Scientist: How does a nanobody grip a surface where small greasy side chains lie among acids, bases and amides? That is the problem posed by this site on heat shock protein 15 from Pseudomonadota.

The target sequence is: MMLDTEHDNGVRLDRWLWAARFFKTRAAAVEAIRAGHVLLNDRRTRPAKSVRQGDVLRIRRKTFVCAVTVCNLINKRVAPQLAAKAYVEDPMSIQRREALRRQLRLQPQPVRKSKGRPDKKERRQLAQMRYAGEPR

The starting nanobody, numbered sequentially rather than by an antibody scheme, is: QVQLVESGGGLVQAGGSLRLSCAASGSSFLVLYMGWYRQAPGKQRELVAAILPNGRTDYADSVKGRFTISRDNAKNTVYLQMNSLKPGDTAVYYCNLGALRGGDVYSYWGQGTQVTVSS

Colleague: It must cover the nonpolar patches without stranding polar groups. Every structure and binding verdict here comes from computation, not experiment.

Scientist: Take alanine in place of Leu32, alanine in place of Pro53 and arginine in place of Gly102, one swap in each binding loop, or CDR.

Colleague: The design is superior by the score and becomes the running best. Leu32 lay against target Thr69, Cys71 and Val88, while alanine keeps only Thr69. Ala53 settles against target Gly54, and Arg102 finds no steady partner. Binder Asn54 moves its hydrogen bond from target Asp42 to Asn41, and binder Tyr59 gains a backbone bond to target Arg96. Smaller residues may let the loops seat better, though no swap is isolated.

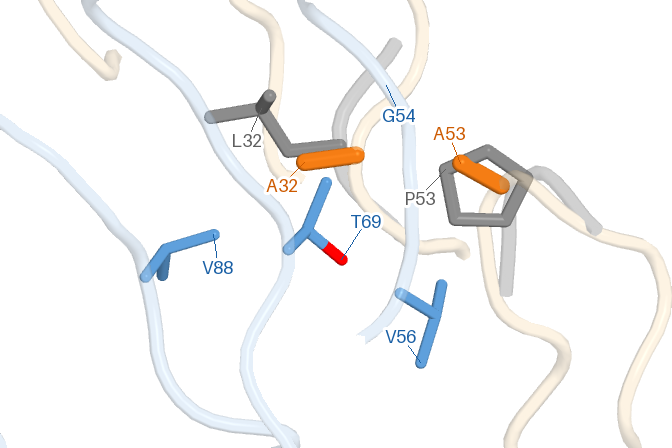
Alanines in place of Leu32 and Pro53 near target Gly54, Thr69 and Val88, with the old binder laid onto the new pose; old side chains are gray, new ones orange and target residues blue. Throughout, dashed lines are the polar contacts of just the one model drawn; the discussion ignores those that don't recur across predictions.

Scientist: What about threonine in place of Asp58 and glutamine in place of Tyr59, in CDR2?

Colleague: The modelled interaction gets weaker. Thr58 still touches target Met92 but cannot make aspartate's salt bridge to Arg96, and Gln59 loses the backbone bond to that arginine. The bridge may be worth keeping despite the like charge of target Asp90 nearby.

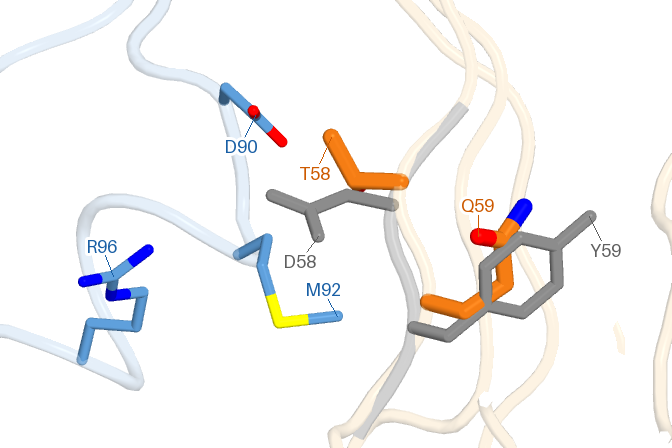
Threonine in place of Asp58 and glutamine in place of Tyr59, with target Asp90, Met92 and Arg96.

Scientist: And phenylalanine in place of Tyr106, in CDR3?

Colleague: The score is essentially unchanged, so tyrosine stays. Neither ring holds a steady contact, which suggests the hydroxyl does little here.

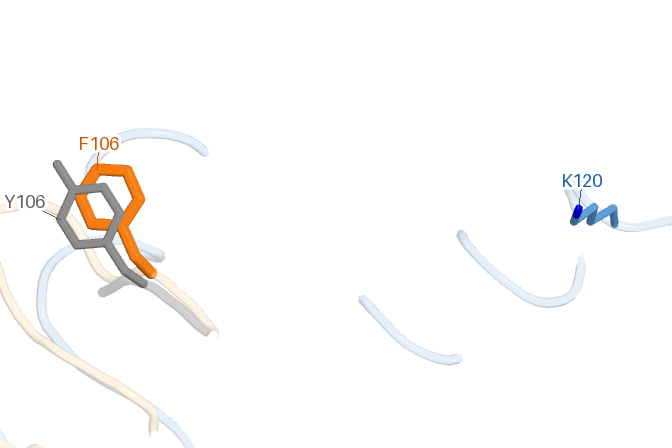
Phenylalanine in place of Tyr106, with target Lys120.

Scientist: Suppose we have valine in place of Tyr33, serine in place of Leu52 and glutamate in place of Asp104, across the three loops.

Colleague: That is far inferior by the score, with no reliable pose. Tyr33 had covered target Val88 and Pro91, Leu52 met Val56 and Asp90, and Asp104 only grazed Lys85. Shrinking two large side chains may remove too much packing, but the blame cannot be divided.

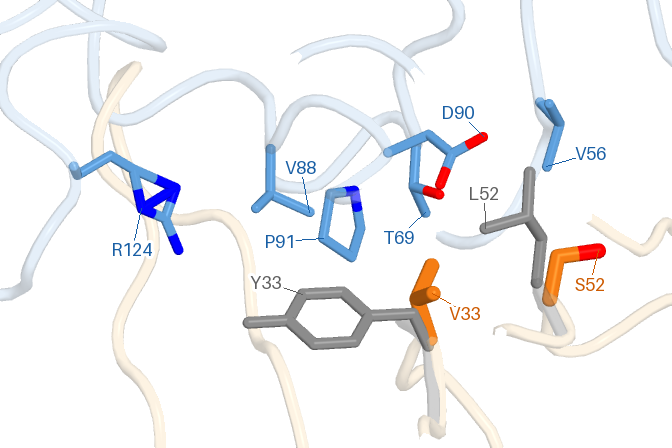
Valine in place of Tyr33 and serine in place of Leu52, laid onto the earlier pose near target Val56, Val88, Asp90 and Pro91.

Scientist: How about valine in place of Tyr33 with threonine in place of Tyr59?

Colleague: The modelled interaction gets stronger, making this the running best. Val33 only brushes target Val88 and Pro91, and Thr59 gives up the backbone bond to Arg96. Binder Leu47 also loses one to target Gln95. However, binder Ala32 now reaches target Val88, and binder Ala50 meets Pro91. Perhaps shedding bulk lets these neighbours approach. Valine at 33 is evidently tolerable with Leu52 retained.

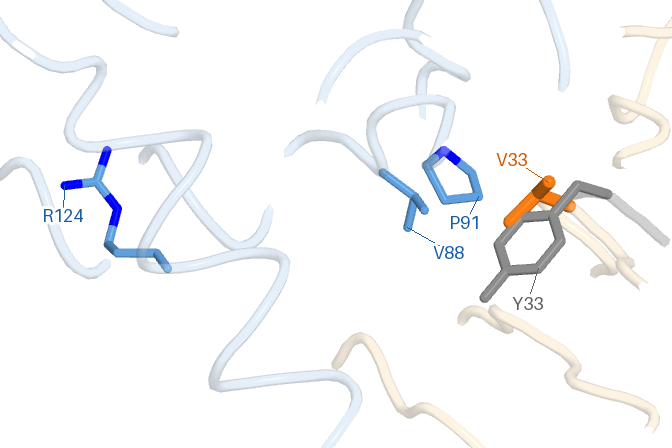
Valine in place of Tyr33, with target Val88, Pro91 and Arg124.

Scientist: What does tyrosine in place of Leu100 do in CDR3?

Colleague: It is superior by the score and joins the running best. Leucine touched target Cys71, and the ring extends to Asn72 as well, plausibly suiting that partly polar edge. Binder Gly103 loses its backbone bond to Asn72, but binder Leu30 gains target Gly54 and Cys71, and binder Asp104 meets target Lys85.

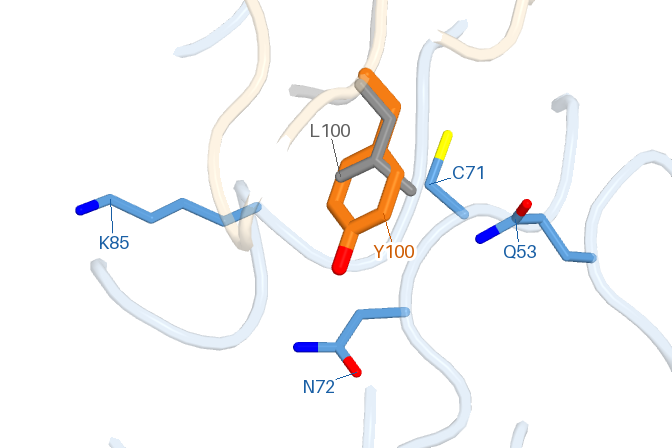
Tyrosine in place of Leu100, with target Gln53, Cys71, Asn72 and Lys85.

Scientist: And valine in place of Leu30, in CDR1?

Colleague: The modelled interaction gets weaker. Leucine spanned target Gln53, Gly54 and Cys71, whereas valine holds none of them, probably for lack of reach. Small gains elsewhere, including binder Val105 on target Cys71, do not compensate.

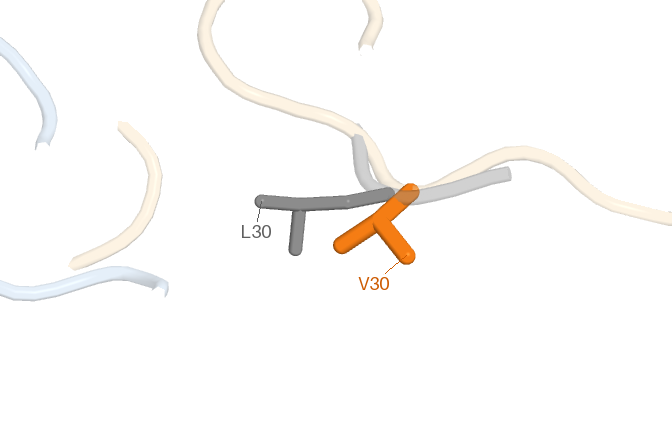
Valine in place of Leu30, with the old binder laid onto the new pose and no target residue close enough to draw.

Scientist: Consider arginine in place of Ala50 in CDR2 and phenylalanine in place of Val105 in CDR3.

Colleague: By the score it is far inferior, and no dependable pose emerges. Ala50 sat against target Pro91, and Val105 against Lys85 and Val88. Either larger replacement could crowd a close fit.

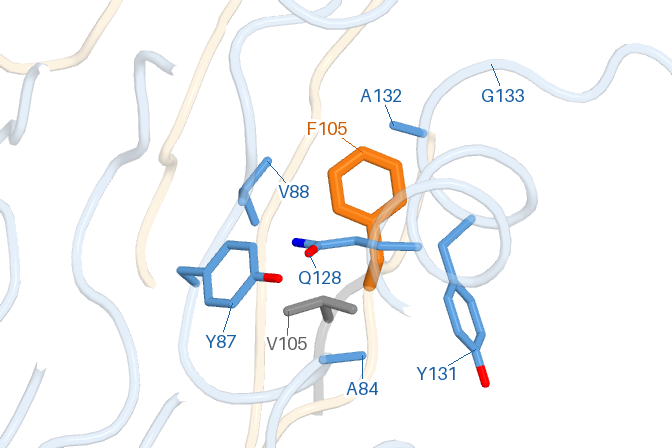
Phenylalanine in place of Val105, laid onto the earlier pose near target Ala84, Tyr87 and Val88.

Scientist: What of isoleucine in place of Leu30, alanine in place of Val33 and glycine in place of Thr59?

Colleague: The modelled interaction gets much weaker. Ile30 merely skims target Gln53, and Ala33 loses the contact valine has by now made with Pro91. Gly59 recovers the backbone bond to target Arg96, but that apparently cannot offset the lost packing. Isoleucine is leucine's size, so shape may matter at 30.

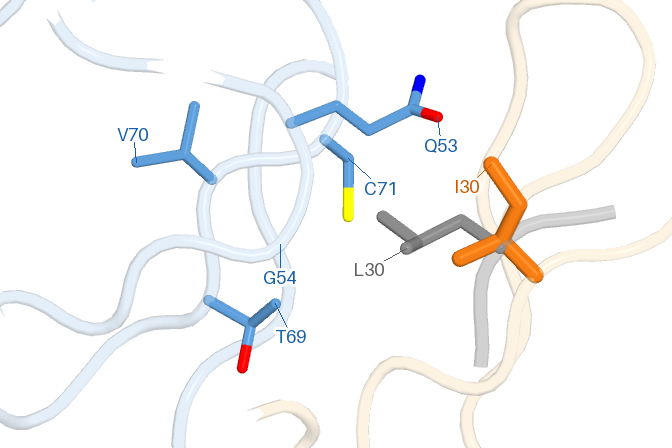
Isoleucine in place of Leu30, with target Gln53, Gly54 and Cys71.

Scientist: And lysine in place of Ala50, alone?

Colleague: Far inferior by the score, without a trustworthy pose. The alanine methyl rested on target Pro91, where a long charged chain probably finds neither room nor enough water. That fits the arginine result too.

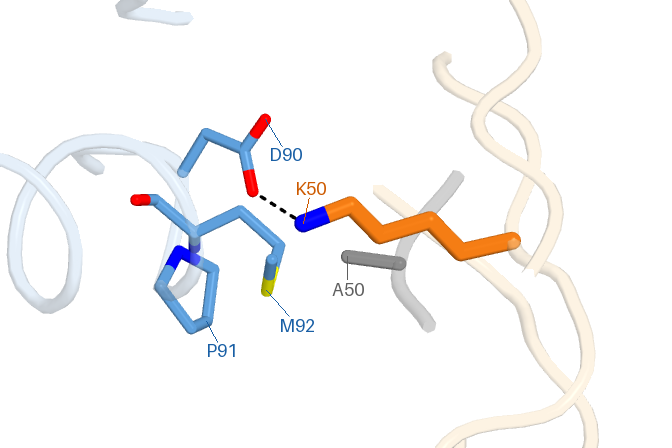
Lysine in place of Ala50, with target Asp90, Pro91 and Met92.

Scientist: How do serine in place of Leu30 and lysine in place of Val105 fare?

Colleague: The modelled interaction becomes much weaker. Neither keeps a steady contact, and binder Tyr100 and Asp104 let go of target Asn72 and Lys85 respectively. Serine is probably too short and polar to replace leucine, while Lys105 may be repelled by target Lys85.

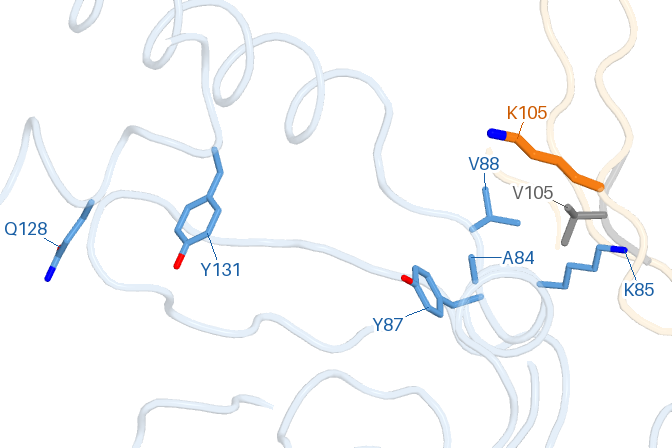
Lysine in place of Val105, with target Ala84, Lys85, Tyr87 and Val88.

Scientist: Take valine in place of Ala32, histidine in place of Leu52 and methionine in place of Ser107.

Colleague: This design is far inferior by the score, and its pose is uncertain. Ala32 had fitted against target Thr69 and Val88, with a backbone hydrogen bond to Thr69, so a branched side chain might push it away. Histidine puts a polar ring where leucine covered target Val56. Ser107 had no steady contact to lose, making the other swaps likelier causes.

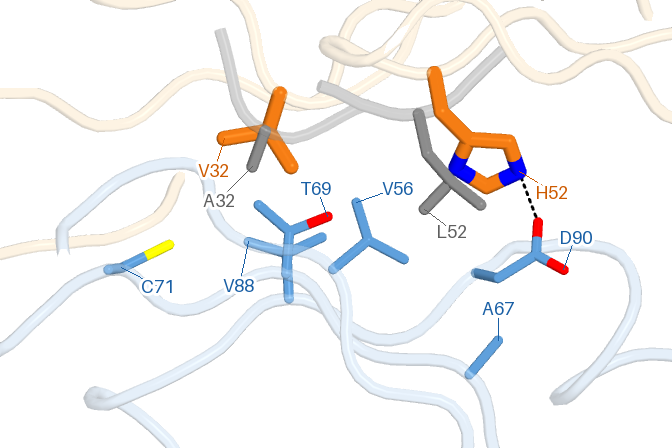
Valine in place of Ala32 and histidine in place of Leu52, with target Val56, Thr69, Val88 and Asp90.

Scientist: What about leucine in place of Ala32, alanine in place of Thr57 and leucine in place of Tyr100?

Colleague: The modelled interaction gets much weaker. Leu32 adds target Cys71 but loses the backbone bond to Thr69. Leu100 trades target Asn72 for Gln53, and binder Leu30 slips off target Gly54 and Cys71. Position 57 has no steady contact either way. Undoing the tyrosine gain probably explains part of the loss, and bulk at 32 may add to it.

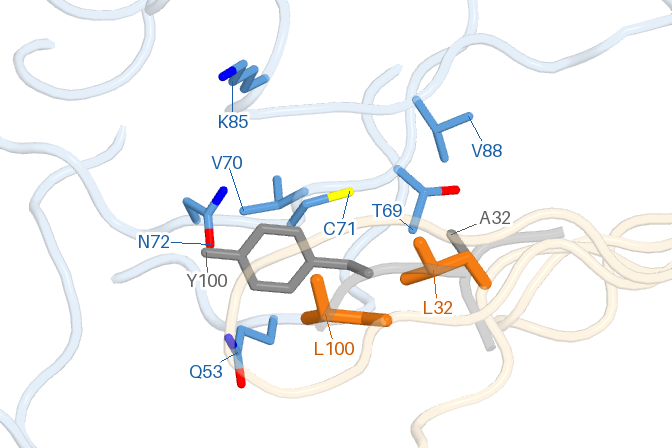
Leucines in place of Ala32 and Tyr100, with target Gln53, Thr69, Cys71, Asn72 and Val88.

Scientist: And glycine in place of Ala32?

Colleague: By the score, it is far inferior. Glycine loses hold of target Thr69 and Val88, backbone bond included, and binder Leu30 comes away from its patch. The methyl seems both to fill a small space and to steady CDR1, which glycine would leave more flexible.

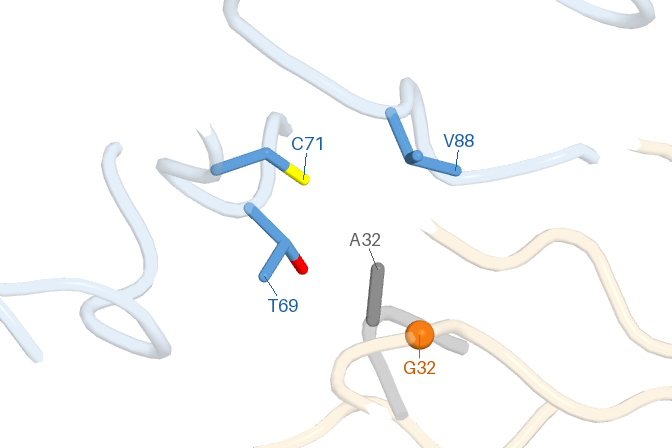
Glycine in place of Ala32, with target Thr69, Cys71 and Val88.

Scientist: What happens with tyrosine in place of Ser107, in CDR3?

Colleague: The score stays about level, so serine remains. The ring reaches target Val88, which serine did not, and the contacts do not explain why that brings no gain.

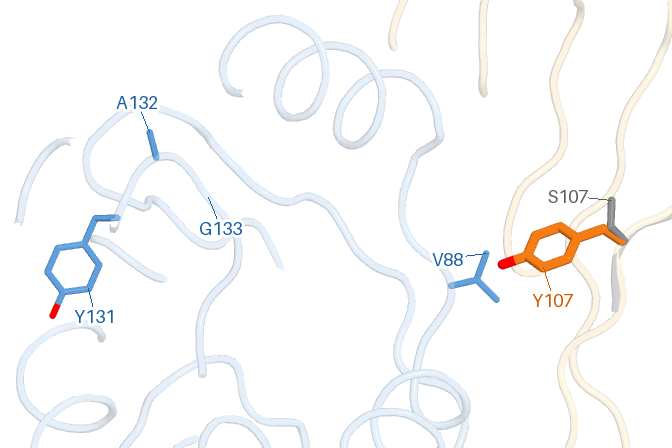
Tyrosine in place of Ser107, with target Val88, Tyr131, Ala132 and Gly133.

Scientist: And lysine in place of Gly103, in the same loop?

Colleague: The modelled interaction is much the same, and glycine stays. It only grazed target Lys85, and lysine just brushes that residue and Asn72, so its charge probably remains in water.

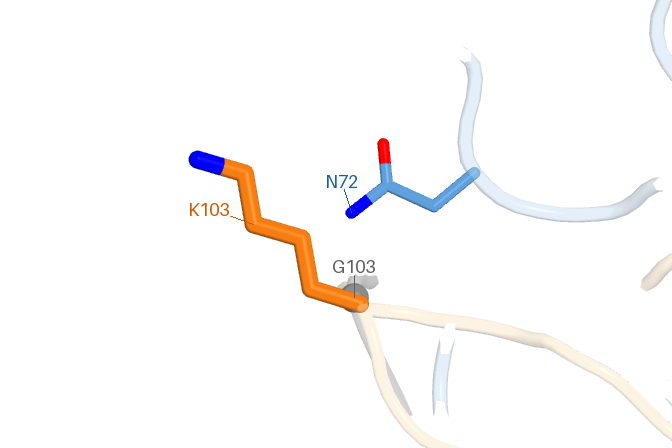
Lysine in place of Gly103, with target Asn72.

Scientist: How about proline in place of Leu52, threonine in place of Val105 and aspartate in place of Ser107?

Colleague: The result is far inferior by the score, and the pose shifts. Pro52 keeps target Val56 but loses Asp90, Thr105 keeps Val88 but loses Lys85, and Asp107 scarcely reaches Pro118. Binder Ala53 leaves target Gly54, and binder Asn54 loses its bond to Asn41. Proline may distort CDR2, though its share is not isolated.

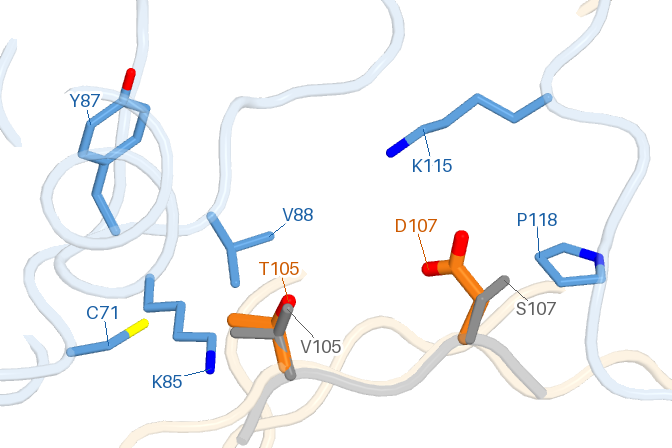
Threonine in place of Val105 and aspartate in place of Ser107 near target Lys85, Val88 and Pro118, with the old binder laid onto the new pose.

Scientist: Which design is best overall?

Colleague: The one that introduces Tyr100 and carries forward Ala32, Val33, Ala53, Thr59 and Arg102. It is far superior to the start by the score, with a confidently predicted interface.

Its sequence is: QVQLVESGGGLVQAGGSLRLSCAASGSSFLVAVMGWYRQAPGKQRELVAAILANGRTDTADSVKGRFTISRDNAKNTVYLQMNSLKPGDTAVYYCNLGAYRRGDVYSYWGQGTQVTVSS

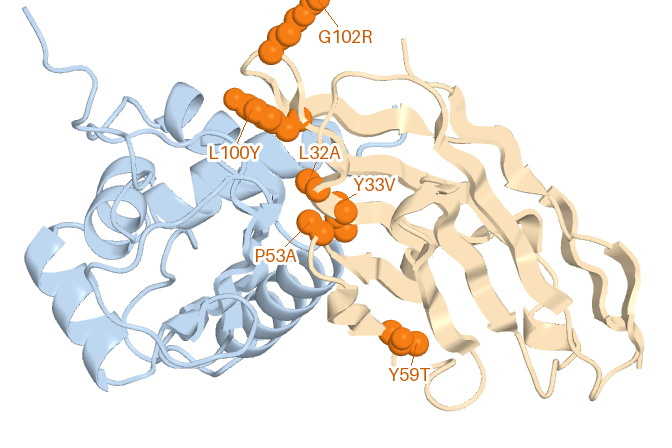
The whole final complex, with the target pale blue, the binder pale orange and side chains that differ from the start as orange spheres.

Scientist: So what does this target want from a binder?

Colleague: The predictions favor small nonpolar side chains at the close contacts: binder Ala32 against target Thr69 and Val88, and binder Ala50 and Val33 against target Pro91. Longer reach suits binder Leu30, across target Gln53, Gly54 and Cys71, and binder Tyr100, over target Cys71 and Asn72. Binder Leu52 on target Val56 and Val105 on target Val88 also look worth keeping, although they only change alongside other swaps.

Around that packing, the modelled salt bridges join binder Arg56 to target Asp42, binder Asp58 to target Arg96 and binder Asp104 to target Lys85. The predictions disfavor long charged residues at binder position 50, glycine and probably bulk at 32, and shorter or differently branched residues at 30. The swaps at 103, 106 and 107 alone offer no predicted gain.